A protein surface built largely from loops poses an awkward chemical problem. Exposed backbone and polar side chains lie beside hydrophobic groups, and a binder must cover the latter while compensating the former for the water they lose. The site considered here, on a DUF523 domain-containing protein from Bacillota, was of this kind.

Target sequence: MRIAVSACLIGENCKYSGGNNYSEKVIDYIKGNEVLPVCPEVLGGLPVPRESAEIVNGIVSHKDGTSVDKEFRKGAKKALETVKEQKIDLVILQSRSPSCGVNAIYDGSFSGKLISGKGVFADLLQKNGIKVIDVSDL

The binder was an antibody Fv with the starting sequence: VH: QITLKESGPTLVKPTQTLTLTCTFSGFSLSTIFVSISWIRQPPGKALEWLASILNMGMEANNPSLKSRLTVTKDTSKNQVVLTMTNMDPVDTATYYCARMYMKIGIPGGFDVWGQGTLVTVSS VL: DIQMTQSPSSLSTSVGDRVTITCRASQGISKFLAWYQQKPGKAPKLLIYAADKLQSGVASRFSGSGSGTDFTFTISSLQPEDVATYFCQQFGVIPYTFGQGTKLEIK

Modelled complex:
């Protein structure tokens, strides 16, 4: 299979904090497959490290109110184009992020509160009929 | 044979912009799980990471220096370029480029280094 | 930033002796740690990656252990060619940071 994966899940230091979300479960799952790492936030021009962001009334924003929505959506579009071009069969995404969350996202209050919803990239993938799995569902 | 080589000026004046080029062979930056970094070592001091071209051309910079740093690539020439503005005598150091190759499922270290180039910042 | 603290800062010992160097991270870095050897005027050489994995072409007398915040580097039997500075480096969080080094000499 051809599998796209949130780059932080395989050890890339592309999280907003400059760390990663290395997951042995993901490594075991993708073993023997062709792998495409993606980070929509970085593809959209956001630096590493960067301030955290949440979706606030449909707009991806930092805690101070600065919008990064344009960067998030640009990166999601670029990542989608690559996913289509490479004929990716499955996308595995990091949980809860404003870009990649599949089942839940933070509510925009920067308080750690979760709501049901999708990140910008996860939503775009689903609307384009691409199979998406939240890393928490492995 | 994988090689990296730094090139550029060895003497710059304070306030000038430094441009260093890392020329590499034996691998491609389009290869998944490969990154190239710039790392410097002031005389007698610890190494300091400056910037990387990460997997798939993603860029990362040391936050303490990010306003001064730009890292770009030219895949047609197998080159990565560091630009560092407003040089100061404290920036005198040996500058290295180095490769990190992360095996699938195993995080790596900097496995191949250039020989380094000493850059002196002096009036 | 994650500070990497090495101990000792210098060490003088005899050929054939066991050498142990420790490295402590100010925050947990899992197994994202490497050990390097650097000789005067030369670029660093990677010895150990992922805390405990030996780099290809590196002698088996070198080893590493640890996870989280506390890491150990060992030379099982010191050889004359092992005179160098050794340092750890974390790559779990940007910016990547290096230990200050341990200068190893032979009596």
């Amino acid at each position: 299979m051809r599998i796209a994966v949130s780059a932080c899940l395989i050890g890339e230091n592309c999280k907003y904090s400059g760390g990663n979300n290395y997951s042995e479960k993901v490594i075991d799952y993708i073993k023997g497959n062709e792998v495409l790492p993606v980070c929509p936030e970085v593809l959209g021009g956001l630096p590493v490290p960067r301030e955290s962001a949440e979706i606030v009334n449909g707009i991806v924003s930092h805690k101070d109110g600065t919008s990064v929505d344009k960067e998030f959506r640009k990166g999601a579009k670029k990542a989608l184009e690559t996913v289509k071009e490479q004929k990716i069969d499955l996308v595995i995404l990091q949980s809860r992020s404003p870009s990649c969350g599949v089942n839940a996202i933070y509510d925009g209050s920067f308080s750690g509160k979760l709501i049901s919803g999708k990140g910008v990239f996860a939503d775009l993938l689903q609307k384009n009929g691409i199979k998406v799995i939240d890393v928490s569902d492995l | 044979q994988i090689t990296l080589k730094e090139s550029g000026p060895t003497l710059v004046k304070p306030t000038q912009t430094l441009t260093l080029t890392c020329t590499f062979s034996g691998f491609s930056l389009s290869t998944i799980f490969v990154s190239i970094s710039w790392i410097r070592q002031p005389p007698g001091k610890a190494l300091e990471w400056l910037a990387s071209i990460l997997n798939m051309g993603m860029e990362a910079n040391n936050p303490s220096l990010k306003s001064r740093l730009t890292v770009t690539k030219d895949t047609s020439k197998n080159q990565v370029v560091l630009t560092m503005t407003n040089m100061d005598p404290v920036d005198t150091a040996t500058y290295y480029c180095a490769r990190m190759y992360m095996k699938i499922g195993i995080p790596g270290g900097f496995d191949v280094w250039g020989q380094g180039t000493l850059v002196t910042v002096s009036s | 930033d994650i500070q990497m603290t090495q101990s000792p800062s210098s060490l003088s010992t005899s050929v054939g002796d066991r050498v142990t160097i420790t490295c402590r991270a100010s925050q947990g870095i899992s197994k994202f740690l490497a050990w390097y050897q650097q000789k005067p005027g030369k670029a660093p050489k990677l010895l150990i990656y992922a805390a405990d994995k030996l780099q290809s072409g590196v002698a088996s007398r070198f080893s590493g252990s640890g996870s989280g915040t506390d890491f150990t580097f060992t030379i099982s039997s010191l050889q004359p060619e092992d005179v160098a500075t050794y340092f750890c480096q974390q790559f779990g969080v940007i910016p990547y940071t290096f230990g200050q080094g341990t200068k190893l000499e032979i009596k």

All structures and binding effects described here were computed, and none was measured. Binder residues carry the prefix HC (heavy chain) or LC (light chain) and are numbered sequentially along each chain; residues without a prefix belong to the target. Each variant was compared with the template, the best design up to that point.

## HC P107T

With HC P107T introduced, the predicted affinity for the target held steady. In CDR-H3, HC Pro107 had rested against Tyr22, whereas threonine only grazed Gly11. The proline contact therefore appeared dispensable, but its replacement offered no advantage and was not retained.

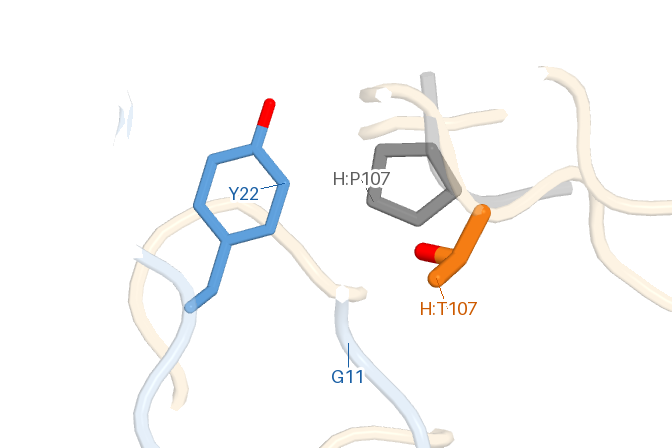
HC P107T beside Gly11 and Tyr22, with the old side chain in gray, the new one in orange and target residues in blue. Dashes in these pictures mark polar contacts in a single prediction; the description keeps to bonds found in a majority of the models.

## LC K31R and V93Y

For target binding, LC K31R with V93Y was computed to be neutral. LC Lys31 in CDR-L1 had brushed Glu24, and arginine made an equally marginal approach to Tyr22. In CDR-L3, tyrosine lay against Gly18 and Gly19, which LC Val93 had only skimmed. Fuller coverage of these glycines brought no net benefit in this pairing, and the template was unchanged.

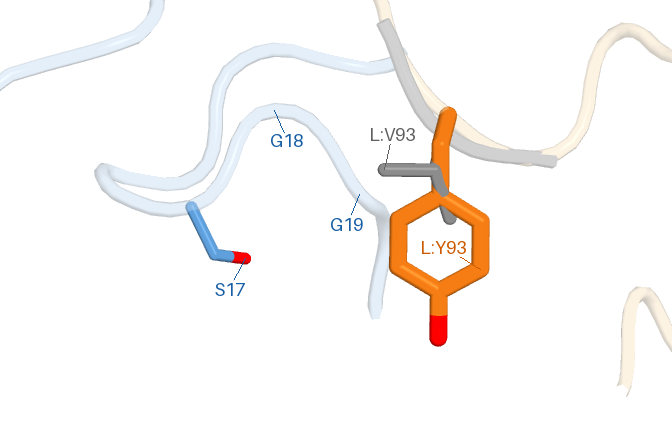
LC V93Y with target residues Ser17, Gly18 and Gly19.

## HC F33W

In the HC F33W variant, predicted binding was preserved. HC Phe33 in CDR-H1 had leaned on Ile10, and the larger indole kept that contact while reaching Pro37. Additional aromatic surface seemed to be worth little here, so the template kept phenylalanine.

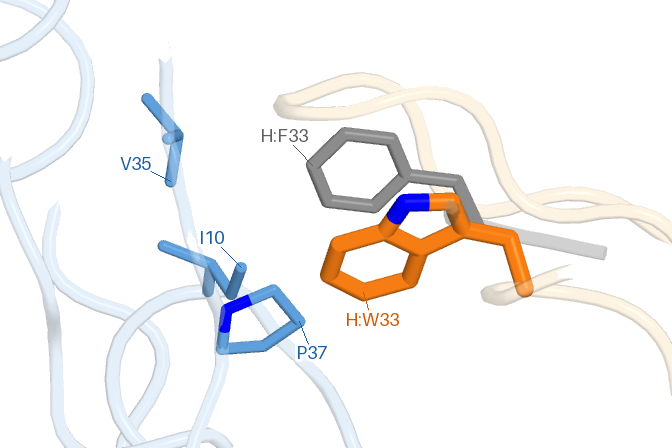
HC F33W with target residues Ile10, Val35 and Pro37.

## LC G92D

When LC G92D was introduced, the modelled affinity stayed about the same. LC Gly92 in CDR-L3 had made only glancing contacts. The aspartate residue hydrogen-bonded to Asn13 and Asn20 through its backbone, and to Asn20 through its side chain. Nearby, LC Val93 settled against Gly19 and LC Tyr96 against Asn13, but LC Phe91 lost its backbone bond to Asn13. That loss, or the cost of desolvating a carboxylate, may have cancelled the gains. The replacement was not kept.

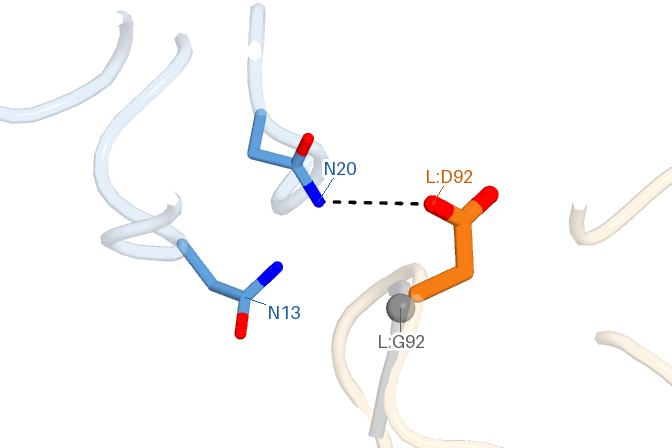
LC G92D with target residues Asn13 and Asn20.

## HC M58V and LC I94K

The combination of HC M58V and LC I94K was predicted to be severely detrimental to binding. In the template, HC Met58 of CDR-H2 lay against Val42, while LC Ile94 of CDR-L3 contacted Asn13, Gly18 and Val48 and shared a main-chain hydrogen bond with Gly18. The variant could not be placed reliably on the target, so its contacts were unknown. Shortening one hydrophobic side chain and putting a charge in place of another plausibly disrupted the fit around the target valines, although the effects could not be separated. Both replacements were discarded.

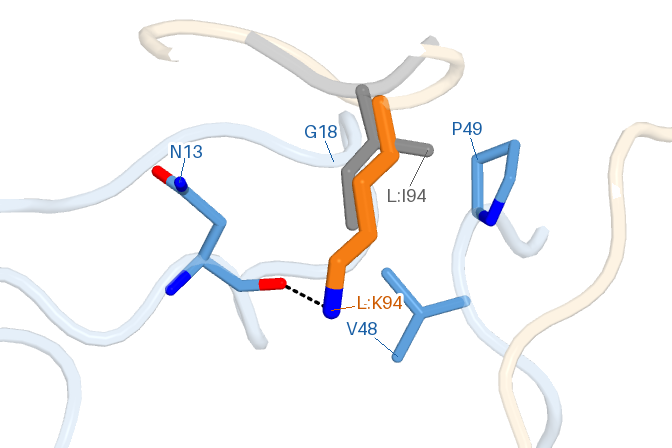
LC I94K with target residues Asn13, Gly18, Val48 and Pro49.

## HC M56L and G105S

The variant carrying HC M56L and G105S retained its computed binding. HC Met56 in CDR-H2 had pressed against Pro37, whereas the branched leucine scarcely reached Pro37 and Cys39. In CDR-H3, serine maintained the hydrogen bond from HC Gly105 to Tyr22, as was reasonable for a bond made by the backbone. The pair was tolerated but not carried forward.

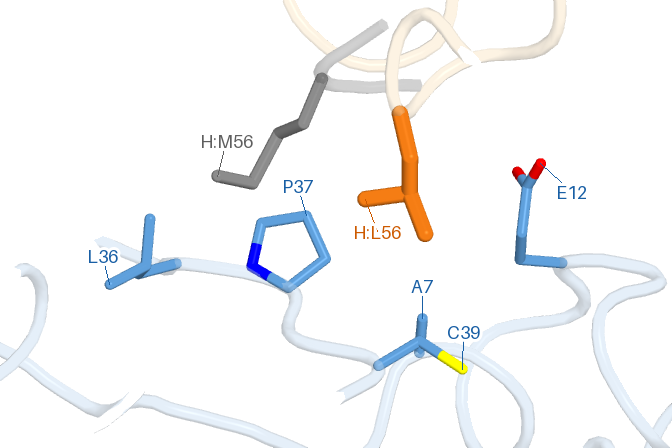
HC M56L with target residues Ala7, Glu12, Leu36, Pro37 and Cys39.

## HC F33G

With HC F33G introduced, the predicted affinity rose. Removing the ring abolished the contact with Ile10 and left only a faint approach to Glu12, so the contacts did not explain the gain. Glycine may have relieved crowding or allowed CDR-H1 a conformation less accessible to either phenylalanine or tryptophan. This variant became the template.

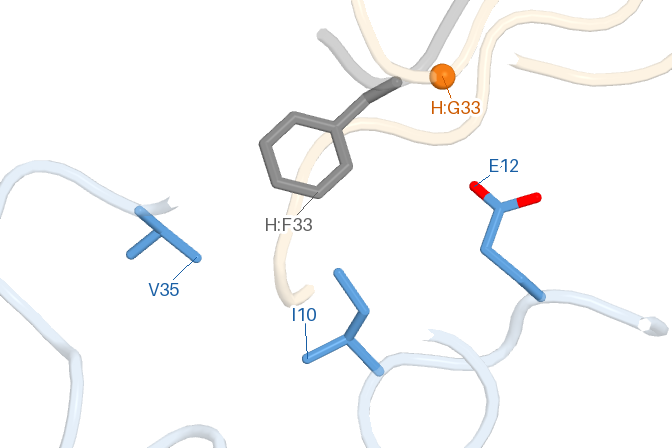
HC F33G with target residues Ile10, Glu12 and Val35.

## HC M102L and G105P

In terms of modelled binding, HC M102L with G105P was detrimental. HC Met102 had rested on Gly11, and leucine lay against Glu12 instead. HC Pro105 kept the backbone bond to Tyr22 and added a contact with Ile27. Proline may have constrained CDR-H3 unfavorably, or leucine may have fitted less well than the flexible methionine. Neither was tested alone, and neither was retained.

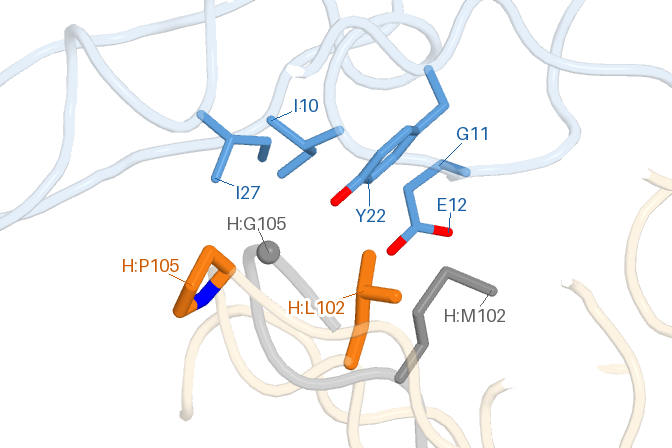
HC M102L and G105P with target residues Ile10, Gly11, Glu12, Tyr22 and Ile27.

## HC M58D and LC G92H

In the variant combining HC M58D and LC G92H, predicted binding was diminished. HC Asp58 still contacted Val42, as methionine had, but brought its negative charge close to that of Glu12. LC His92 formed a backbone hydrogen bond to Asn20 that glycine had lacked. Repulsion between the carboxylates was a likely cause of the decline, though a cost from the bulkier histidine could not be excluded. The template remained as it was.

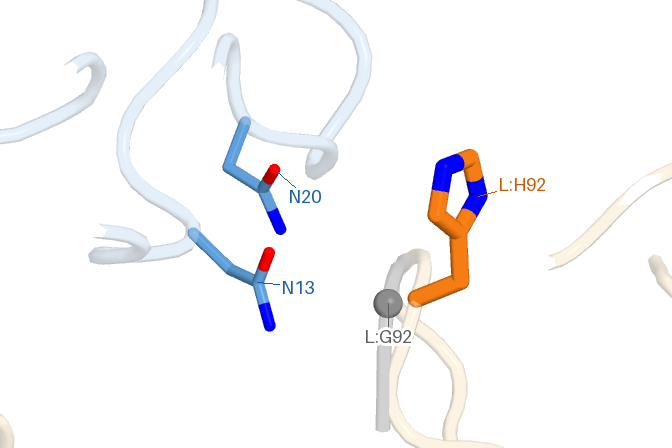
LC G92H with target residues Asn13 and Asn20.

## HC N55Y and LC G92N

Once HC N55Y and LC G92N were introduced, the computed affinity rose sharply. HC Asn55 in CDR-H2 had simply lain against Glu12, while tyrosine both covered that residue and hydrogen-bonded to it. LC Asn92 replaced the light contacts of glycine with backbone and side-chain bonds to Asn20. In addition, HC Met56 gained contact with Val42, and HC Met58 with Val48.

A phenolic hydroxyl is a good donor to a carboxylate, and an amide can pair with Asn20 without the charge that aspartate had carried at LC position 92. Either feature could have contributed, and both replacements entered the template together.

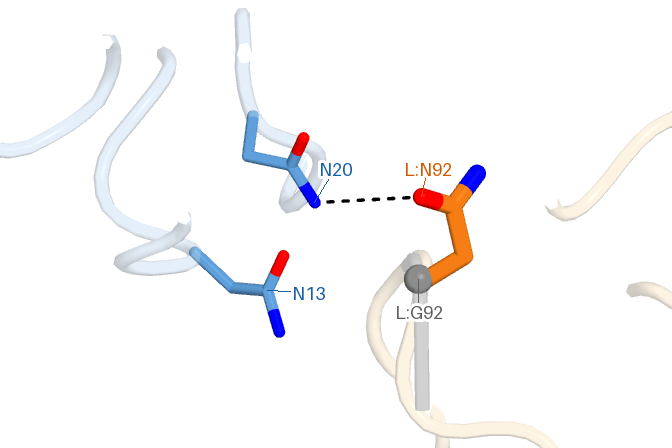
LC G92N with target residues Asn13 and Asn20.

## LC V93N

As far as predicted binding went, LC V93N was neutral. In this template LC Val93 sat against Gly18 and Gly19, and asparagine exchanged that packing for a hydrogen bond to the Gly19 backbone. The polar and nonpolar interactions were apparently of similar value, and valine stayed in place.

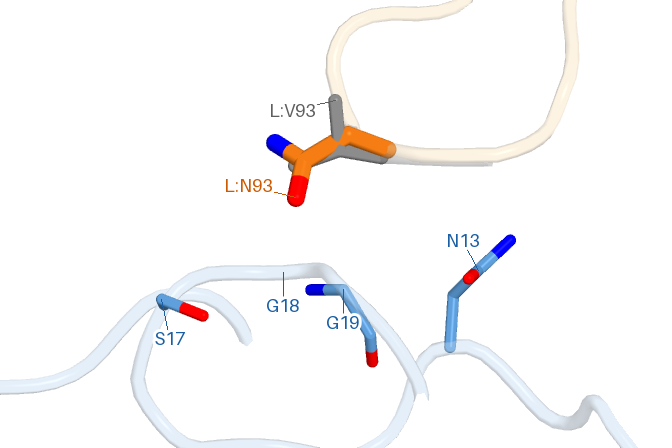
LC V93N with target residues Asn13, Ser17, Gly18 and Gly19.

## LC I94Y

The LC I94Y variant showed essentially unchanged binding in the models. Like isoleucine, tyrosine contacted Asn13 and Gly18 and maintained the main-chain bond with Gly18. Elsewhere, HC Ile104 gained contact with Ile30, while HC Met56 parted from Val42 and framework residue HC Pro63 from Pro49. The position thus seemed able to accommodate a large uncharged side chain, but the replacement was not adopted.

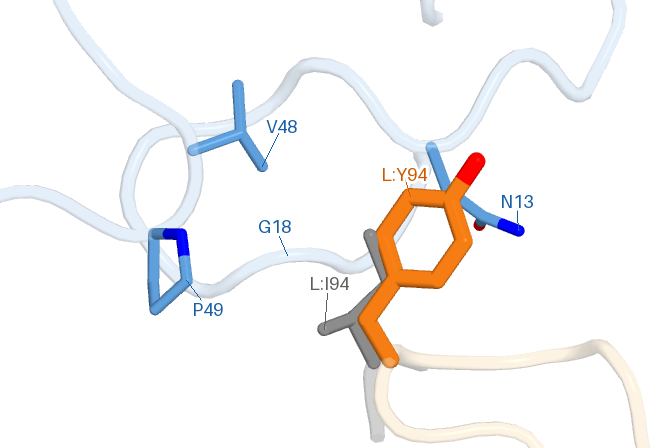
LC I94Y with target residues Asn13, Gly18, Val48 and Pro49.

## LC S30K and V93I

With LC S30K and V93I in place, the expected affinity increased. LC Ser30 in CDR-L1 had made no persistent contact, whereas lysine hydrogen-bonded to Asn20 and lay along Tyr22, roles suited to its terminal amine and long aliphatic stem. LC Ile93 covered Gly18 and Gly19 as valine had. The new contacts pointed toward lysine, but the added bulk of isoleucine may also have mattered. Both were carried into the template.

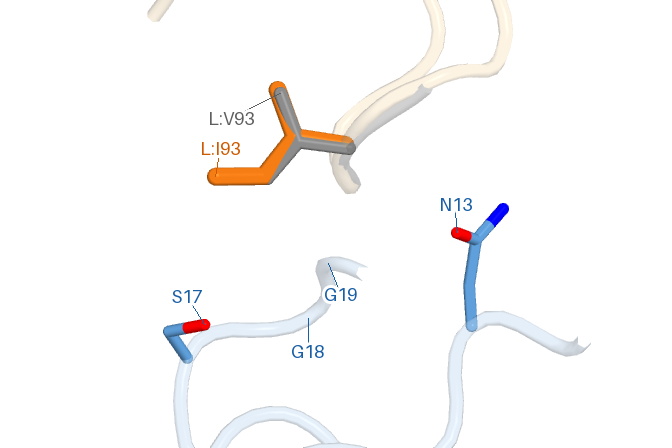
LC V93I with target residues Asn13, Ser17, Gly18 and Gly19.

## HC G33Y and M58V

Together, HC G33Y and M58V were computed to be detrimental to binding. Where glycine had merely grazed Glu12, HC Tyr33 bonded to the Val35 backbone and contacted Pro37. HC Val58 kept the contacts with Val42 and Val48 but lost those that methionine had made with Asn13 and Cys14. HC Met56 gained Val38 and Cys39 as neighbors, and HC Pro107 gained Tyr22, yet Glu12 lost its hydrogen bond from HC Tyr55 and its contact with HC Met102.

Reduced engagement of the loop from Glu12 to Cys14 may have outweighed the additions, whether it arose from the restored ring, the shorter side chain or both. The variant was set aside.

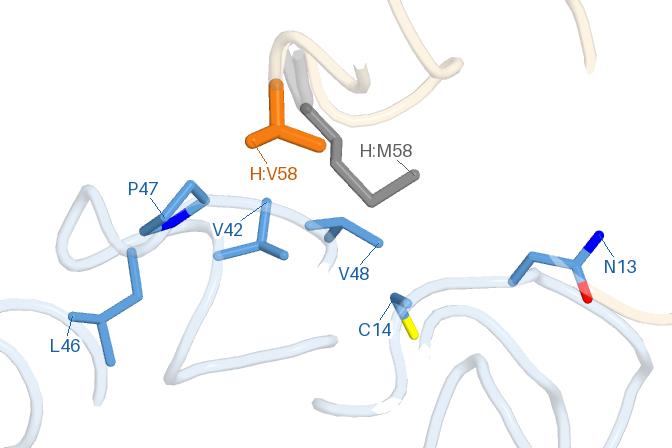
HC M58V with target residues Asn13, Cys14, Val42, Leu46, Pro47 and Val48.

## HC L54N

In the HC L54N variant, predicted binding was enhanced. HC Leu54 in CDR-H2 had only brushed Glu12, and the similarly sized asparagine hydrogen-bonded to it. HC Met56 also gained contact with Cys39, and LC Ile94 with Val48. An amide donor probably suited the carboxylate better than a hydrocarbon did, and the replacement was retained.

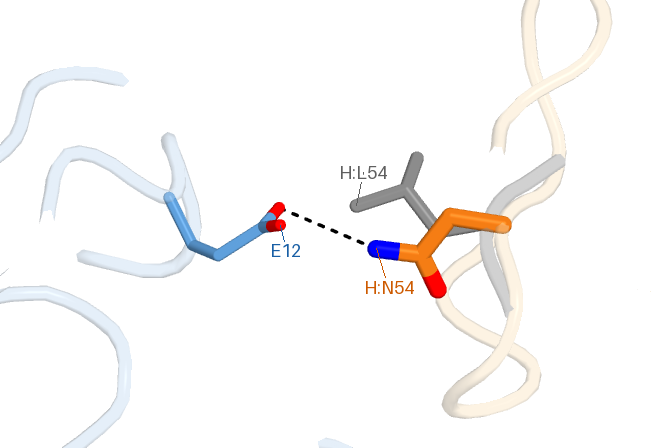
HC L54N with target residue Glu12.

## The resulting design and its interface

The best design combined HC F33G, L54N and N55Y with LC S30K, G92N and V93I. It was predicted to bind far better than the starting Fv, and its interface was modelled with confidence.

Final sequence: VH: QITLKESGPTLVKPTQTLTLTCTFSGFSLSTIGVSISWIRQPPGKALEWLASINYMGMEANNPSLKSRLTVTKDTSKNQVVLTMTNMDPVDTATYYCARMYMKIGIPGGFDVWGQGTLVTVSS VL: DIQMTQSPSSLSTSVGDRVTITCRASQGIKKFLAWYQQKPGKAPKLLIYAADKLQSGVASRFSGSGSGTDFTFTISSLQPEDVATYFCQQFNIIPYTFGQGTKLEIK

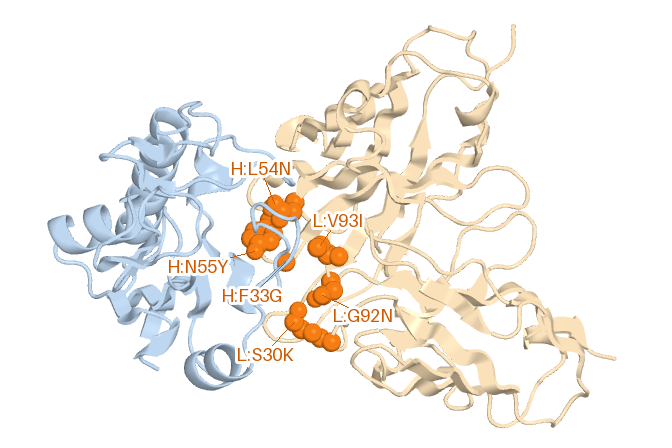
The whole final complex, with the target in pale blue, the binder in pale orange and side chains that differ from the start as orange spheres.

The predictions favored hydrogen-bonding partners for the target's polar loop residues. Glu12 was served by the neutral donors HC Asn54 and HC Tyr55, Asn20 by LC Asn92 and LC Lys30, and Asn13 by LC Tyr96 and the backbone of LC Phe91. Tyr22 was met by LC Lys30, LC Phe32 and the backbone of HC Gly105. Among the polar replacements retained, only HC L54N had been tested in isolation.

Around these bonds, the models favored nonpolar packing. The long HC Met58 reached Asn13, Cys14, Val42 and Val48, while HC Met56 and HC Met102 flanked Glu12 and HC Ile32 covered Pro37. Isoleucine or tyrosine at LC position 94 preserved the main-chain bond to Gly18, and the backbones of HC Glu59 and HC Asn61 paired with that of Val48. LC position 93 accepted varied uncharged side chains, and HC position 107 tolerated threonine.

The predictions favored glycine over an aromatic ring at HC position 33, even though the rings touched more of the target. With less certainty, because the evidence came from paired replacements, they argued against a short or acidic residue at HC position 58, lysine at LC position 94, and the combination of HC Leu102 with HC Pro105.